The target is a GIY-YIG domain-containing protein from Terriglobia, and the sequence used here may be just one domain of it.

Target sequence: MPFEQITPRPFTAEGVHTYAPSVGGVYGISNAREWIYIGHTDNIRRALLDHFQDAGSDLMRKKPQGFVYEVCDELRCLSRQNRLVLEYEPACNRRSHGDR

The binder is an antibody Fv, with each chain numbered sequentially. All that follows about structure and binding comes from computed predictions rather than measurements.

Starting design: VH: DVQLQESGPSLVKPSQTLSLTCSVTGDSIRYLFISWIRKFPGNRLEYMGYVTYVNIPFYNPSLKSRISITRDTSKNQYYLDLNSVTTEDTATYYCANYNLQYWGQGTLVTVSA VL: DIVLTQSPATLSVTPGNSVSLSCRASQSVGSSVHWYQQKSHESPRLLIKYASTSMSGIPSRFRGRGRGTRFRLSINSVETEDFGMYFCQQAKSDPPTFGGGTKLEIK

Computed backbone of the complex, before any changes:
């Protein structure tokens, strides 16, 4: 299944503070051309804000513009993330060993 | 790499405002958030708050009536103001990035009459 | 606020022996616990993020484990440079909170 929320929110510090909850779940980051990254976390807001701290990362170099998220419990987040990664094939969730 | 350095007075009188500056240099620092953390005598660490690159702050509720954290975008400088200090605010003050990977050297601030 | 309780408060060890430091959270924090080392007159150094992920440049003798409310930092074959303070920190709920620390000292 795709993300429950289909309309991306702005990937900015203001947008994340406005829309991202401080609870566990999965999230996706995109720009106008592609899905960039999908992750899971104990805290959606913190995980999204953490990405701003590495401006030189491959993710941030793709100039992300939007994010979506889905709240899910701790036991299901990994499997949910794995299914979403298979469906969307985001650019920075590479299949080769260990890269983000 | 990112380098952070705290500066400000080492001695502040009770009831005054403690004011510190964090100067940030390095690569890829446009979107950094800066956190302030303090370490009391006896090794207790307290997270004070952060400010985003667009001046949106978060404050520890224990401090929110007294604390202000702001950014000067033209200078890559971040400021901590703590109002109405008492001797219980004596601590070493650190600035760090949001995920607490990069830390400044710390500056000891003593609050004493 | 989530309270982190570290034990023991002081741990004396002969170099070459192994130790394990404990951190207990007052409620579940998932795997969102980080470990810091602080030596005298230095700033904290992030060792382990998210319970078990070592930061670049951290010796392999440092290993983290845990999930939920119980976390441990292991140091296999302690070296003389390892003595100092160790803090755990939770990053699940705001504000982030730190444990009271464990002092690792020479026996």
């Amino acid at each position: 299944m795709p993300f429950e929320q289909i309309t991306p929110r702005p990937f900015t510090a203001e947008g994340v503070h406005t829309y991202a909850p401080s609870v566990g779940g999965v999230y996706g980051i995109s720009n106008a051309r592609e899905w960039i990254y999908i992750g899971h976390t104990d805290n959606i807001r913190r995980a999204l804000l953490d990405h701003f701290q590495d401006a030189g990362s491959d993710l941030m170099r793709k100039k992300p513009q939007g994010f979506v998220y889905e709240v899910c419990d701790e036991l299901r987040c990994l499997s949910r993330q794995n299914r979403l990664v298979l469906e969307y094939e985001p650019a920075c969730n590479r299949r080769s060993h260990g890269d983000r | 790499d990112v380098q952070l350095q705290e500066s400000g007075p080492s001695l502040v009188k009770p009831s005054q405002t403690l004011s510190l500056t964090c100067s940030v240099t390095g690569d890829s620092i446009r979107y950094l958030f800066i956190s302030w953390i303090r370490k009391f005598p006896g090794n207790r660490l307290e997270y004070m708050g952060y400010v985003t690159y667009v001046n949106i702050p978060f404050y520890n509720p224990s401090l929110k009536s007294r604390i202000s954290i702001t950014r000067d975008t033209s200078k890559n400088q971040y400021y901590l103001d703590l109002n109405s200090v008492t001797t219980e605010d004596t601590a070493t003050y650190y600035c760090a990035n949001y995920n607490l990977q990069y830390w400044g050297q710390g500056t000891l601030v003593t609050v004493s009459a | 606020d989530i309270v982190l309780t570290q034990s023991p408060a002081t741990l004396s060890v002969t170099p070459g022996n192994s130790v394990s430091l404990s951190c207990r959270a007052s409620q579940s924090v998932g795997s969102s616990v980080h470990w810091y080392q602080q030596k005298s007159h230095e700033s904290p150094r992030l060792l382990i993020k998210y319970a078990s992920t070592s930061m670049s440049g951290i010796p392999s003798r440092f290993r983290g484990r845990g999930r939920g409310t119980r976390f441990r930092l292991s140091i296999n074959s302690v070296e003389t440079e390892d003595f100092g303070m160790y803090f755990c920190q939770q990053a699940k709920s705001d504000p982030p909170t730190f444990g009271g620390g464990t002092k690792l000292e020479i026996k």

The site centers on a target helix carrying Arg46, Leu49, Asp50, Phe52 and Gln53, with loops on either side and Ala13, Glu14 and His17 on another helix. Binder residues are always marked VH or VL, and unmarked residues belong to the target. Each step is compared with the baseline, the best design so far.

## Step 1: VH 99 and VL 28

What happens with methionine in place of VH Asn99 and asparagine in place of VL Ser28?

Prediction: The pair greatly impairs binding, and no reliable pose emerges. In the baseline, VH Asn99 in CDR-H3 only grazes Asp50 and Gln53, while VL Ser28 in CDR-L1 grazes Glu74. Such light contacts do not explain the loss, and neither substitution can be singled out.

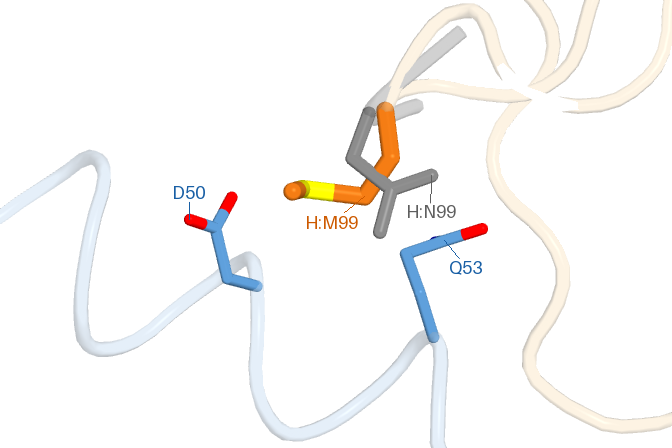
Methionine in place of VH Asn99 near Asp50 and Gln53, with the old side chain gray, the new one orange and target residues blue. Only one of the repeated predictions is pictured each time, with dashes for its possible hydrogen bonds; the text goes by what most predictions agree on, which may be fewer bonds.

## Step 2: VH 98

How does arginine fare in place of VH Tyr98?

Prediction: The effect is strongly negative, with no trustworthy pose. This CDR-H3 tyrosine lies against Arg46, Leu49, Asp50 and Gln53. Arginine probably covers that surface less well than a flat ring, and it could bring positive charge close to Arg46.

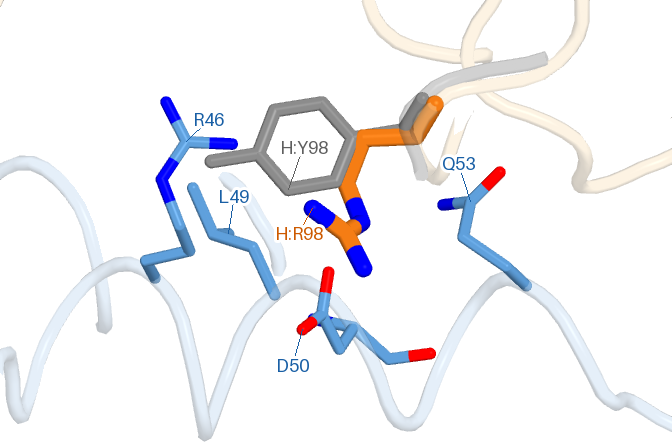
Arginine in place of VH Tyr98, overlaid on the baseline pose with Arg46, Leu49, Asp50 and Gln53.

## Step 3: VH 33

What does isoleucine do in place of VH Phe33?

Prediction: Binding weakens sharply, and the pose is uncertain. The CDR-H1 phenylalanine contacts Ala13, Leu49, Phe52 and Gln53, and its backbone hydrogen-bonds to Gln53. Isoleucine is also hydrophobic, but in these surroundings it may be too short to span the patch.

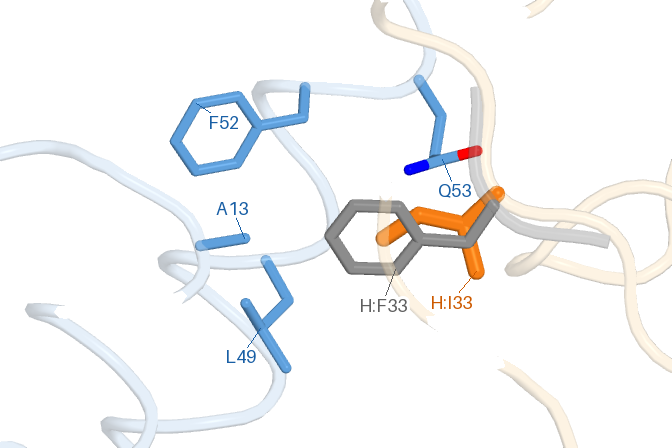
Isoleucine in place of VH Phe33, overlaid on the baseline pose with Ala13, Leu49, Phe52 and Gln53.

## Step 4: VH 31

What follows from valine in place of VH Tyr31?

Prediction: This substitution improves binding and joins the baseline. The tyrosine only brushes Phe52, Gln53 and Ala55, and valine brushes Gln53 alone. The larger changes are elsewhere in CDR-H1, where VH Ile29 and VH Leu32 gain backbone-to-backbone hydrogen bonds with Ala55 and Gln53, respectively. VL Tyr50 also meets Arg100.

In exchange, VH Phe33 loses its hydrogen bond and VH Tyr53 leaves Ala13. Removing a bulky, little-used ring plausibly lets the loop settle against the target backbone.

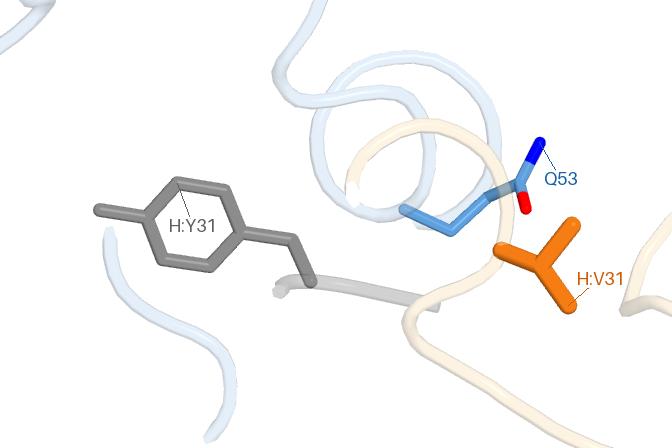
Valine in place of VH Tyr31, beside Gln53.

## Step 5: VH 30

How about serine in place of VH Arg30?

Prediction: The effect is negative. Arginine forms a salt bridge with Asp54, despite sitting near the like-charged Arg61, whereas serine makes no lasting contact. Both new backbone bonds disappear, although the VH Phe33 bond to Gln53 returns. The salt bridge may help hold CDR-H1 in position.

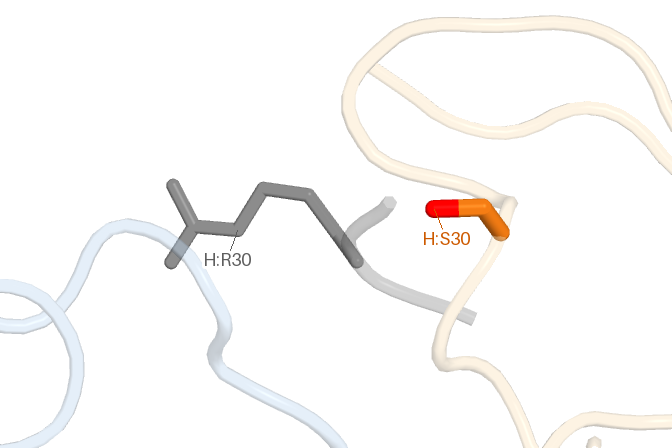
Serine in place of VH Arg30.

## Step 6: VH 98 and VL 32

What comes of asparagine in place of VH Tyr98 together with arginine in place of VL Ser32?

Prediction: Binding is much weaker, and no dependable pose is found. Asparagine removes the ring from the central helix. Arginine replaces a small CDR-L1 residue that hydrogen-bonds to Asp42 through both backbone and side chain, and it may not fit despite its complementary charge. Either could be responsible.

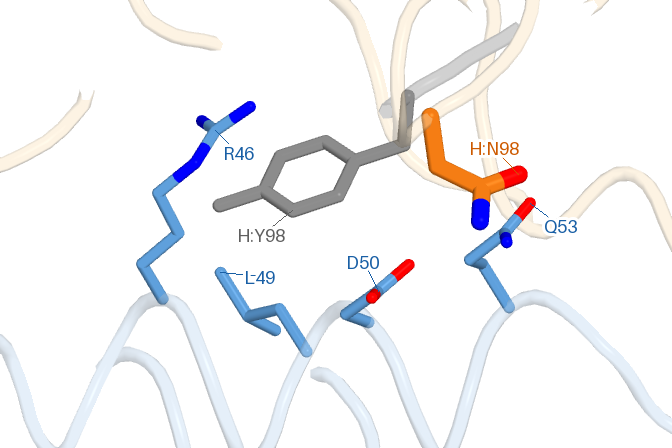
Asparagine in place of VH Tyr98, overlaid on the baseline pose with Arg46, Leu49, Asp50 and Gln53.

## Step 7: VH 33

With VH Val31 present, what does isoleucine do in place of VH Phe33?

Prediction: It again severely impairs binding and leaves the pose unresolved. The ring here rests on Leu49, Phe52 and Gln53, and the valine evidently does not make up for its removal.

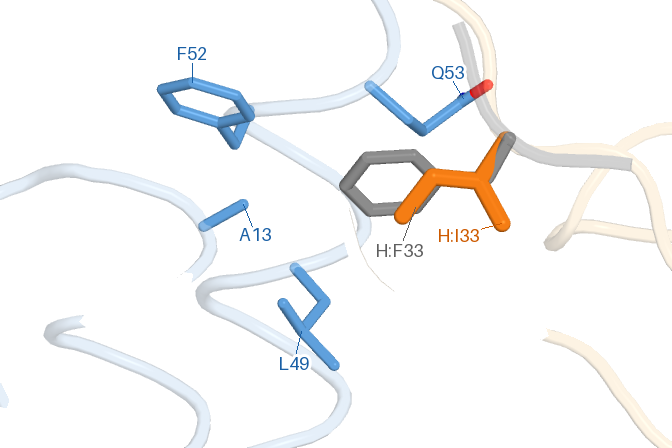
Isoleucine in place of VH Phe33, overlaid on the baseline pose near Leu49, Phe52 and Gln53.

## Step 8: VH 54

What is the effect of aspartate in place of VH Val54?

Prediction: It is positive, and the aspartate is carried forward. This CDR-H2 valine sits against Glu14, while aspartate only skims Ala13 and Glu14. The contacts do not explain the gain, especially with one acid near another. A polar residue may simply suit this edge of the interface.

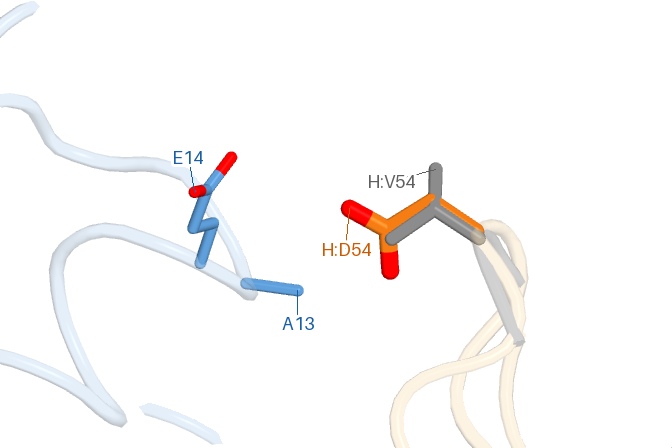
Aspartate in place of VH Val54, near Ala13 and Glu14.

## Step 9: VH 28

What happens with glycine in place of VH Ser28?

Prediction: Binding weakens greatly. Serine has no persistent target contact, and glycine just reaches Ala55. However, VH Ile29 loses its backbone bond to Ala55, and VH Arg30 loses its packing and salt bridge with Asp54. Glycine's flexibility may unsettle CDR-H1, showing how a residue can matter without touching the target.

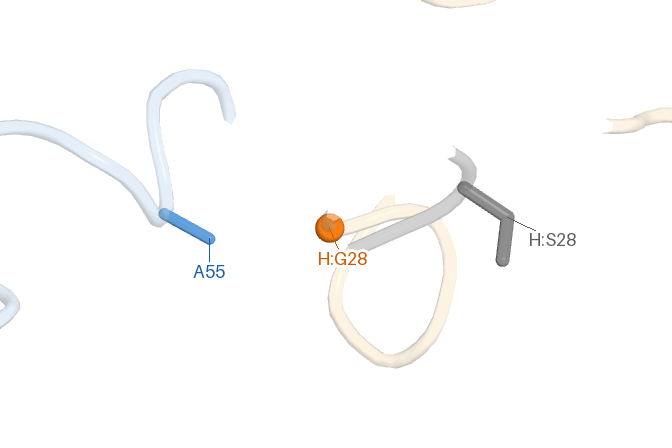
Glycine in place of VH Ser28, near Ala55.

## Step 10: VL 50

How does glutamate fare in place of VL Tyr50?

Prediction: The substitution impairs binding. The CDR-L2 tyrosine leans on Arg100. Glutamate might seem a natural partner for that arginine, but it gives up the packing and ends up near Asp42, where like charges probably repel.

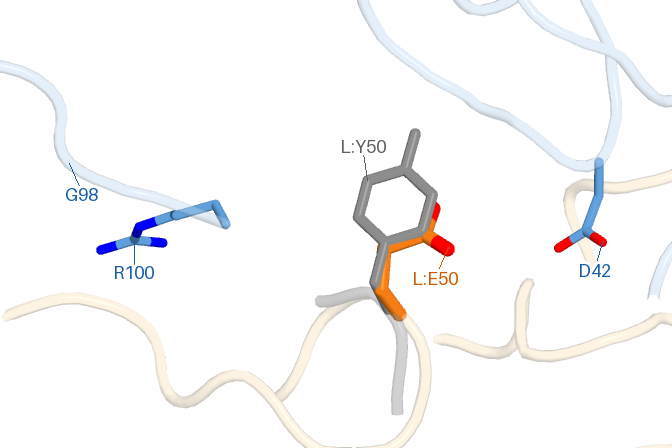
Glutamate in place of VL Tyr50, with Asp42, Gly98 and Arg100.

## Step 11: VH 30

What does proline do in place of VH Arg30?

Prediction: It has a large negative effect. Arginine's contacts with Asp54 and Gly56 vanish, salt bridge included, and proline makes no stable replacement. VH Ile29 and VH Leu32 lose their backbone bonds, and the leucine stops packing against Gln53. Beyond removing the charge, proline's rigid backbone may distort the loop.

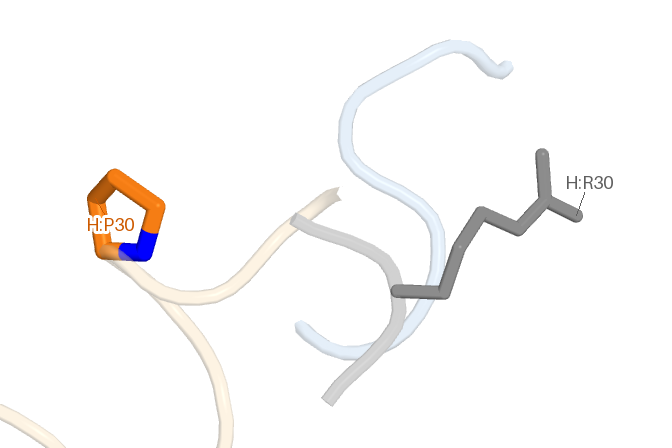
Proline in place of VH Arg30.

## Step 12: VH 29

What follows from leucine in place of VH Ile29?

Prediction: Binding weakens. Both isomers pack against Ala55 and bond to its backbone, so the direct contacts offer no explanation. Elsewhere, VH Arg30 loses packing with Asp54 and VH Asn99 with Asp50, while VL Arg67 gains it with Glu74. The different branching may shift the loop.

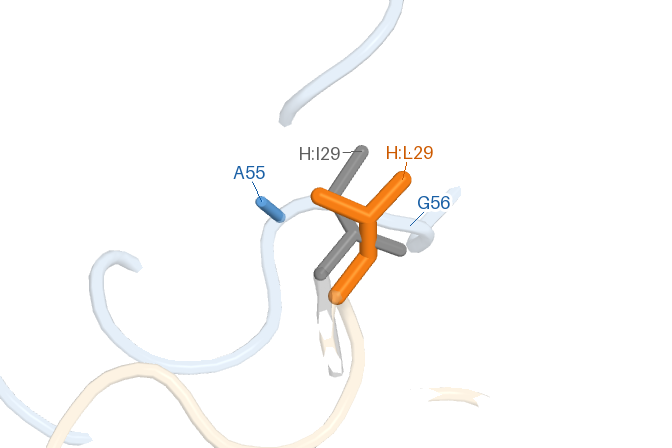
Leucine in place of VH Ile29, beside Ala55 and Gly56.

## Step 13: VH 52

How about isoleucine in place of VH Thr52?

Prediction: This impairs binding substantially. Either residue contacts Ala13 from CDR-H2, and the only contact lost is between VH Asn99 and Asp50, which hardly accounts for so large a drop. Threonine's smaller size or its hydroxyl may matter to the loop's shape.

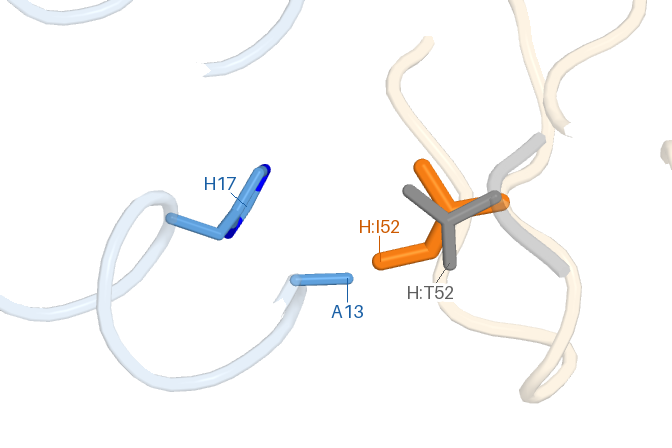
Isoleucine in place of VH Thr52, near Ala13 and His17.

## Step 14: VH 33 and VH 98

What comes of isoleucine in place of VH Phe33 together with phenylalanine in place of VH Tyr98?

Prediction: The pair strengthens binding, and both enter the baseline. Isoleucine keeps contact with Leu49 and Gln53 but gives up Ala13 and Phe52. Phenylalanine retains the tyrosine's packing against Arg46, Leu49, Asp50 and Gln53, and adds a backbone hydrogen bond to Gln53. VL Arg67 gains packing with Glu74, and VL Lys92 gains a bond to the Asp42 backbone.

Isoleucine alone is strongly unfavorable in steps 3 and 7, so context matters. The two side chains share a patch and may fit it better together. Still, the phenylalanine is never tested alone, and those earlier steps lack VH Asp54, so the credit cannot be divided.

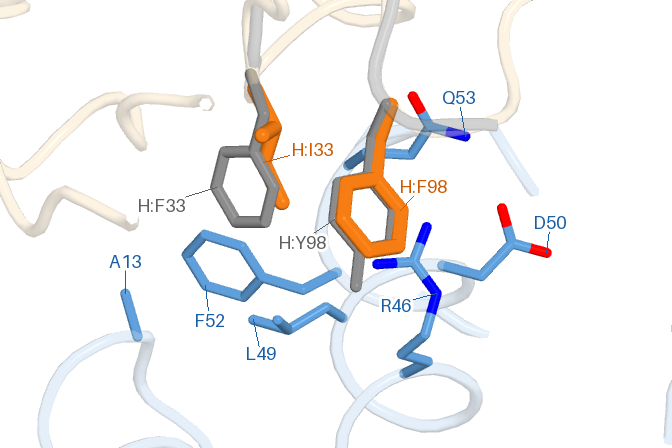
Isoleucine in place of VH Phe33 and phenylalanine in place of VH Tyr98, around Arg46, Leu49, Asp50 and Gln53.

## Step 15: VH 30 and VH 32

What happens with glutamine in place of VH Arg30 and phenylalanine in place of VH Leu32?

Prediction: The effect is heavily negative. Glutamine keeps none of arginine's contacts with Asp54 and Gly56. Phenylalanine merely grazes Gln53, where leucine bonds to the backbone and packs against both Gln53 and Ala55. VH Ile29 loses its backbone bond, VH Ile33 leaves Gln53, and VH Ile56 leaves Ala13 as VH Tyr53 reaches it. Lost charge, added bulk or both may displace CDR-H1.

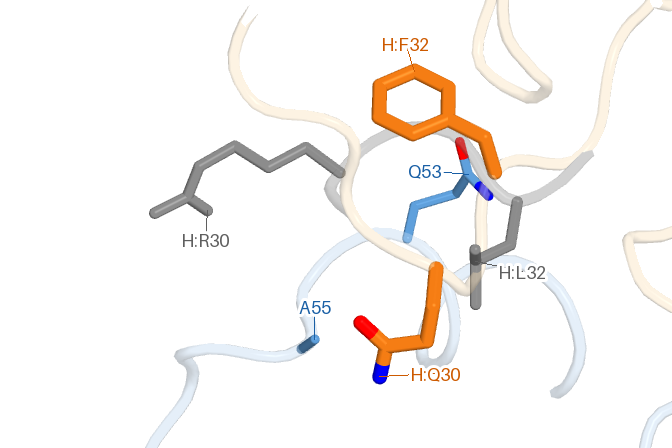
Glutamine in place of VH Arg30 and phenylalanine in place of VH Leu32, with Gln53 and Ala55.

## Step 16: VH 50 and VL 50

What about tryptophan in place of VH Tyr50 and proline in place of VL Tyr50?

Prediction: Together they weaken binding drastically, leaving no credible pose. VH Tyr50 hydrogen-bonds to His17 and packs against His17 and Leu49, while VL Tyr50 contacts Arg100. Tryptophan is bulkier and lacks the hydroxyl, and proline removes a ring while constraining the backbone. Their separate effects are unknown.

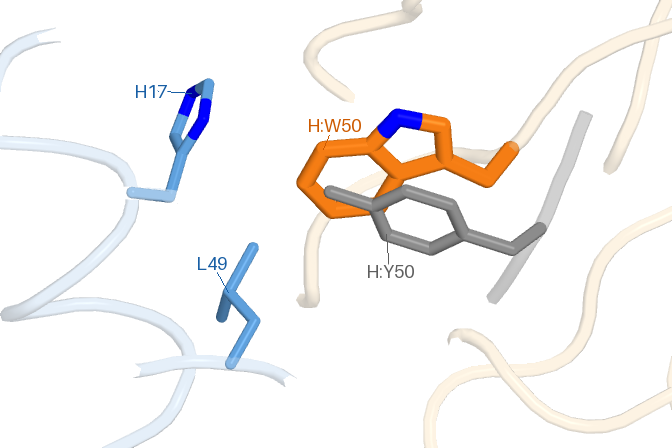
Tryptophan in place of VH Tyr50, near His17 and Leu49.

## Step 17: VL 96

What does leucine do in place of VL Pro96?

Prediction: It impairs binding. Leucine packs against Arg46, which the CDR-L3 proline scarcely reaches, and VL Asp94 also gains packing there. However, VL Ser32 loses its backbone bond to Asp42. That bond, or the loop shape proline supports, may be worth more than the added contact.

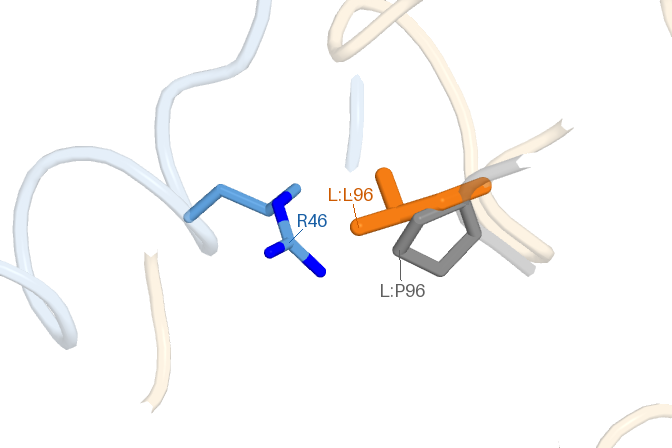
Leucine in place of VL Pro96, beside Arg46.

## What the target wants

The best design is the one from step 14, carrying VH Val31, Ile33, Asp54 and Phe98 with VL unchanged. It is predicted to bind far better than the start, and its interface is modelled with confidence.

Final design: VH: DVQLQESGPSLVKPSQTLSLTCSVTGDSIRVLIISWIRKFPGNRLEYMGYVTYDNIPFYNPSLKSRISITRDTSKNQYYLDLNSVTTEDTATYYCANFNLQYWGQGTLVTVSA VL: DIVLTQSPATLSVTPGNSVSLSCRASQSVGSSVHWYQQKSHESPRLLIKYASTSMSGIPSRFRGRGRGTRFRLSINSVETEDFGMYFCQQAKSDPPTFGGGTKLEIK

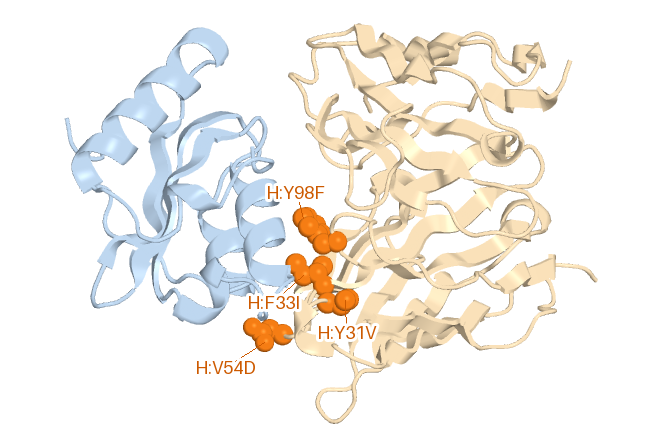
The final complex, with the target pale blue, the binder pale orange and side chains that differ from the start as orange spheres.

The predictions favor an aromatic ring at VH 98 across the central helix, with a hydrophobic neighbor at VH 33 on Leu49 and Gln53. Isoleucine serves there only in the design that also has VH Phe98 and VH Asp54. They also favor a CDR-H1 that pairs with the target backbone at Gln53 and Ala55, using branched side chains at VH Ile29, Val31 and Leu32, with VH Arg30 reaching Asp54.

In CDR-H2, the preferred design has a small threonine at VH 52 and aspartate at VH 54, while VH Tyr50 and VH Ile56 cover His17. VL supplies mostly polar contacts, largely untested individually: VL Ser31, Ser32 and Lys92 bond to Asp42, VL Asp94 pairs with Arg46, and framework VL Arg67 pairs with Glu74. The ring of VL Tyr50 rests on Arg100.

The predictions disfavor losing the ring at VH 98 or the arginine at VH 30, and putting an acid at VL 50 near Asp42. They also argue against changes that may reshape the loops, such as glycine at VH 28, leucine at VH 29 or VL 96, and isoleucine at VH 52, even when the residue's own contacts are kept or increased.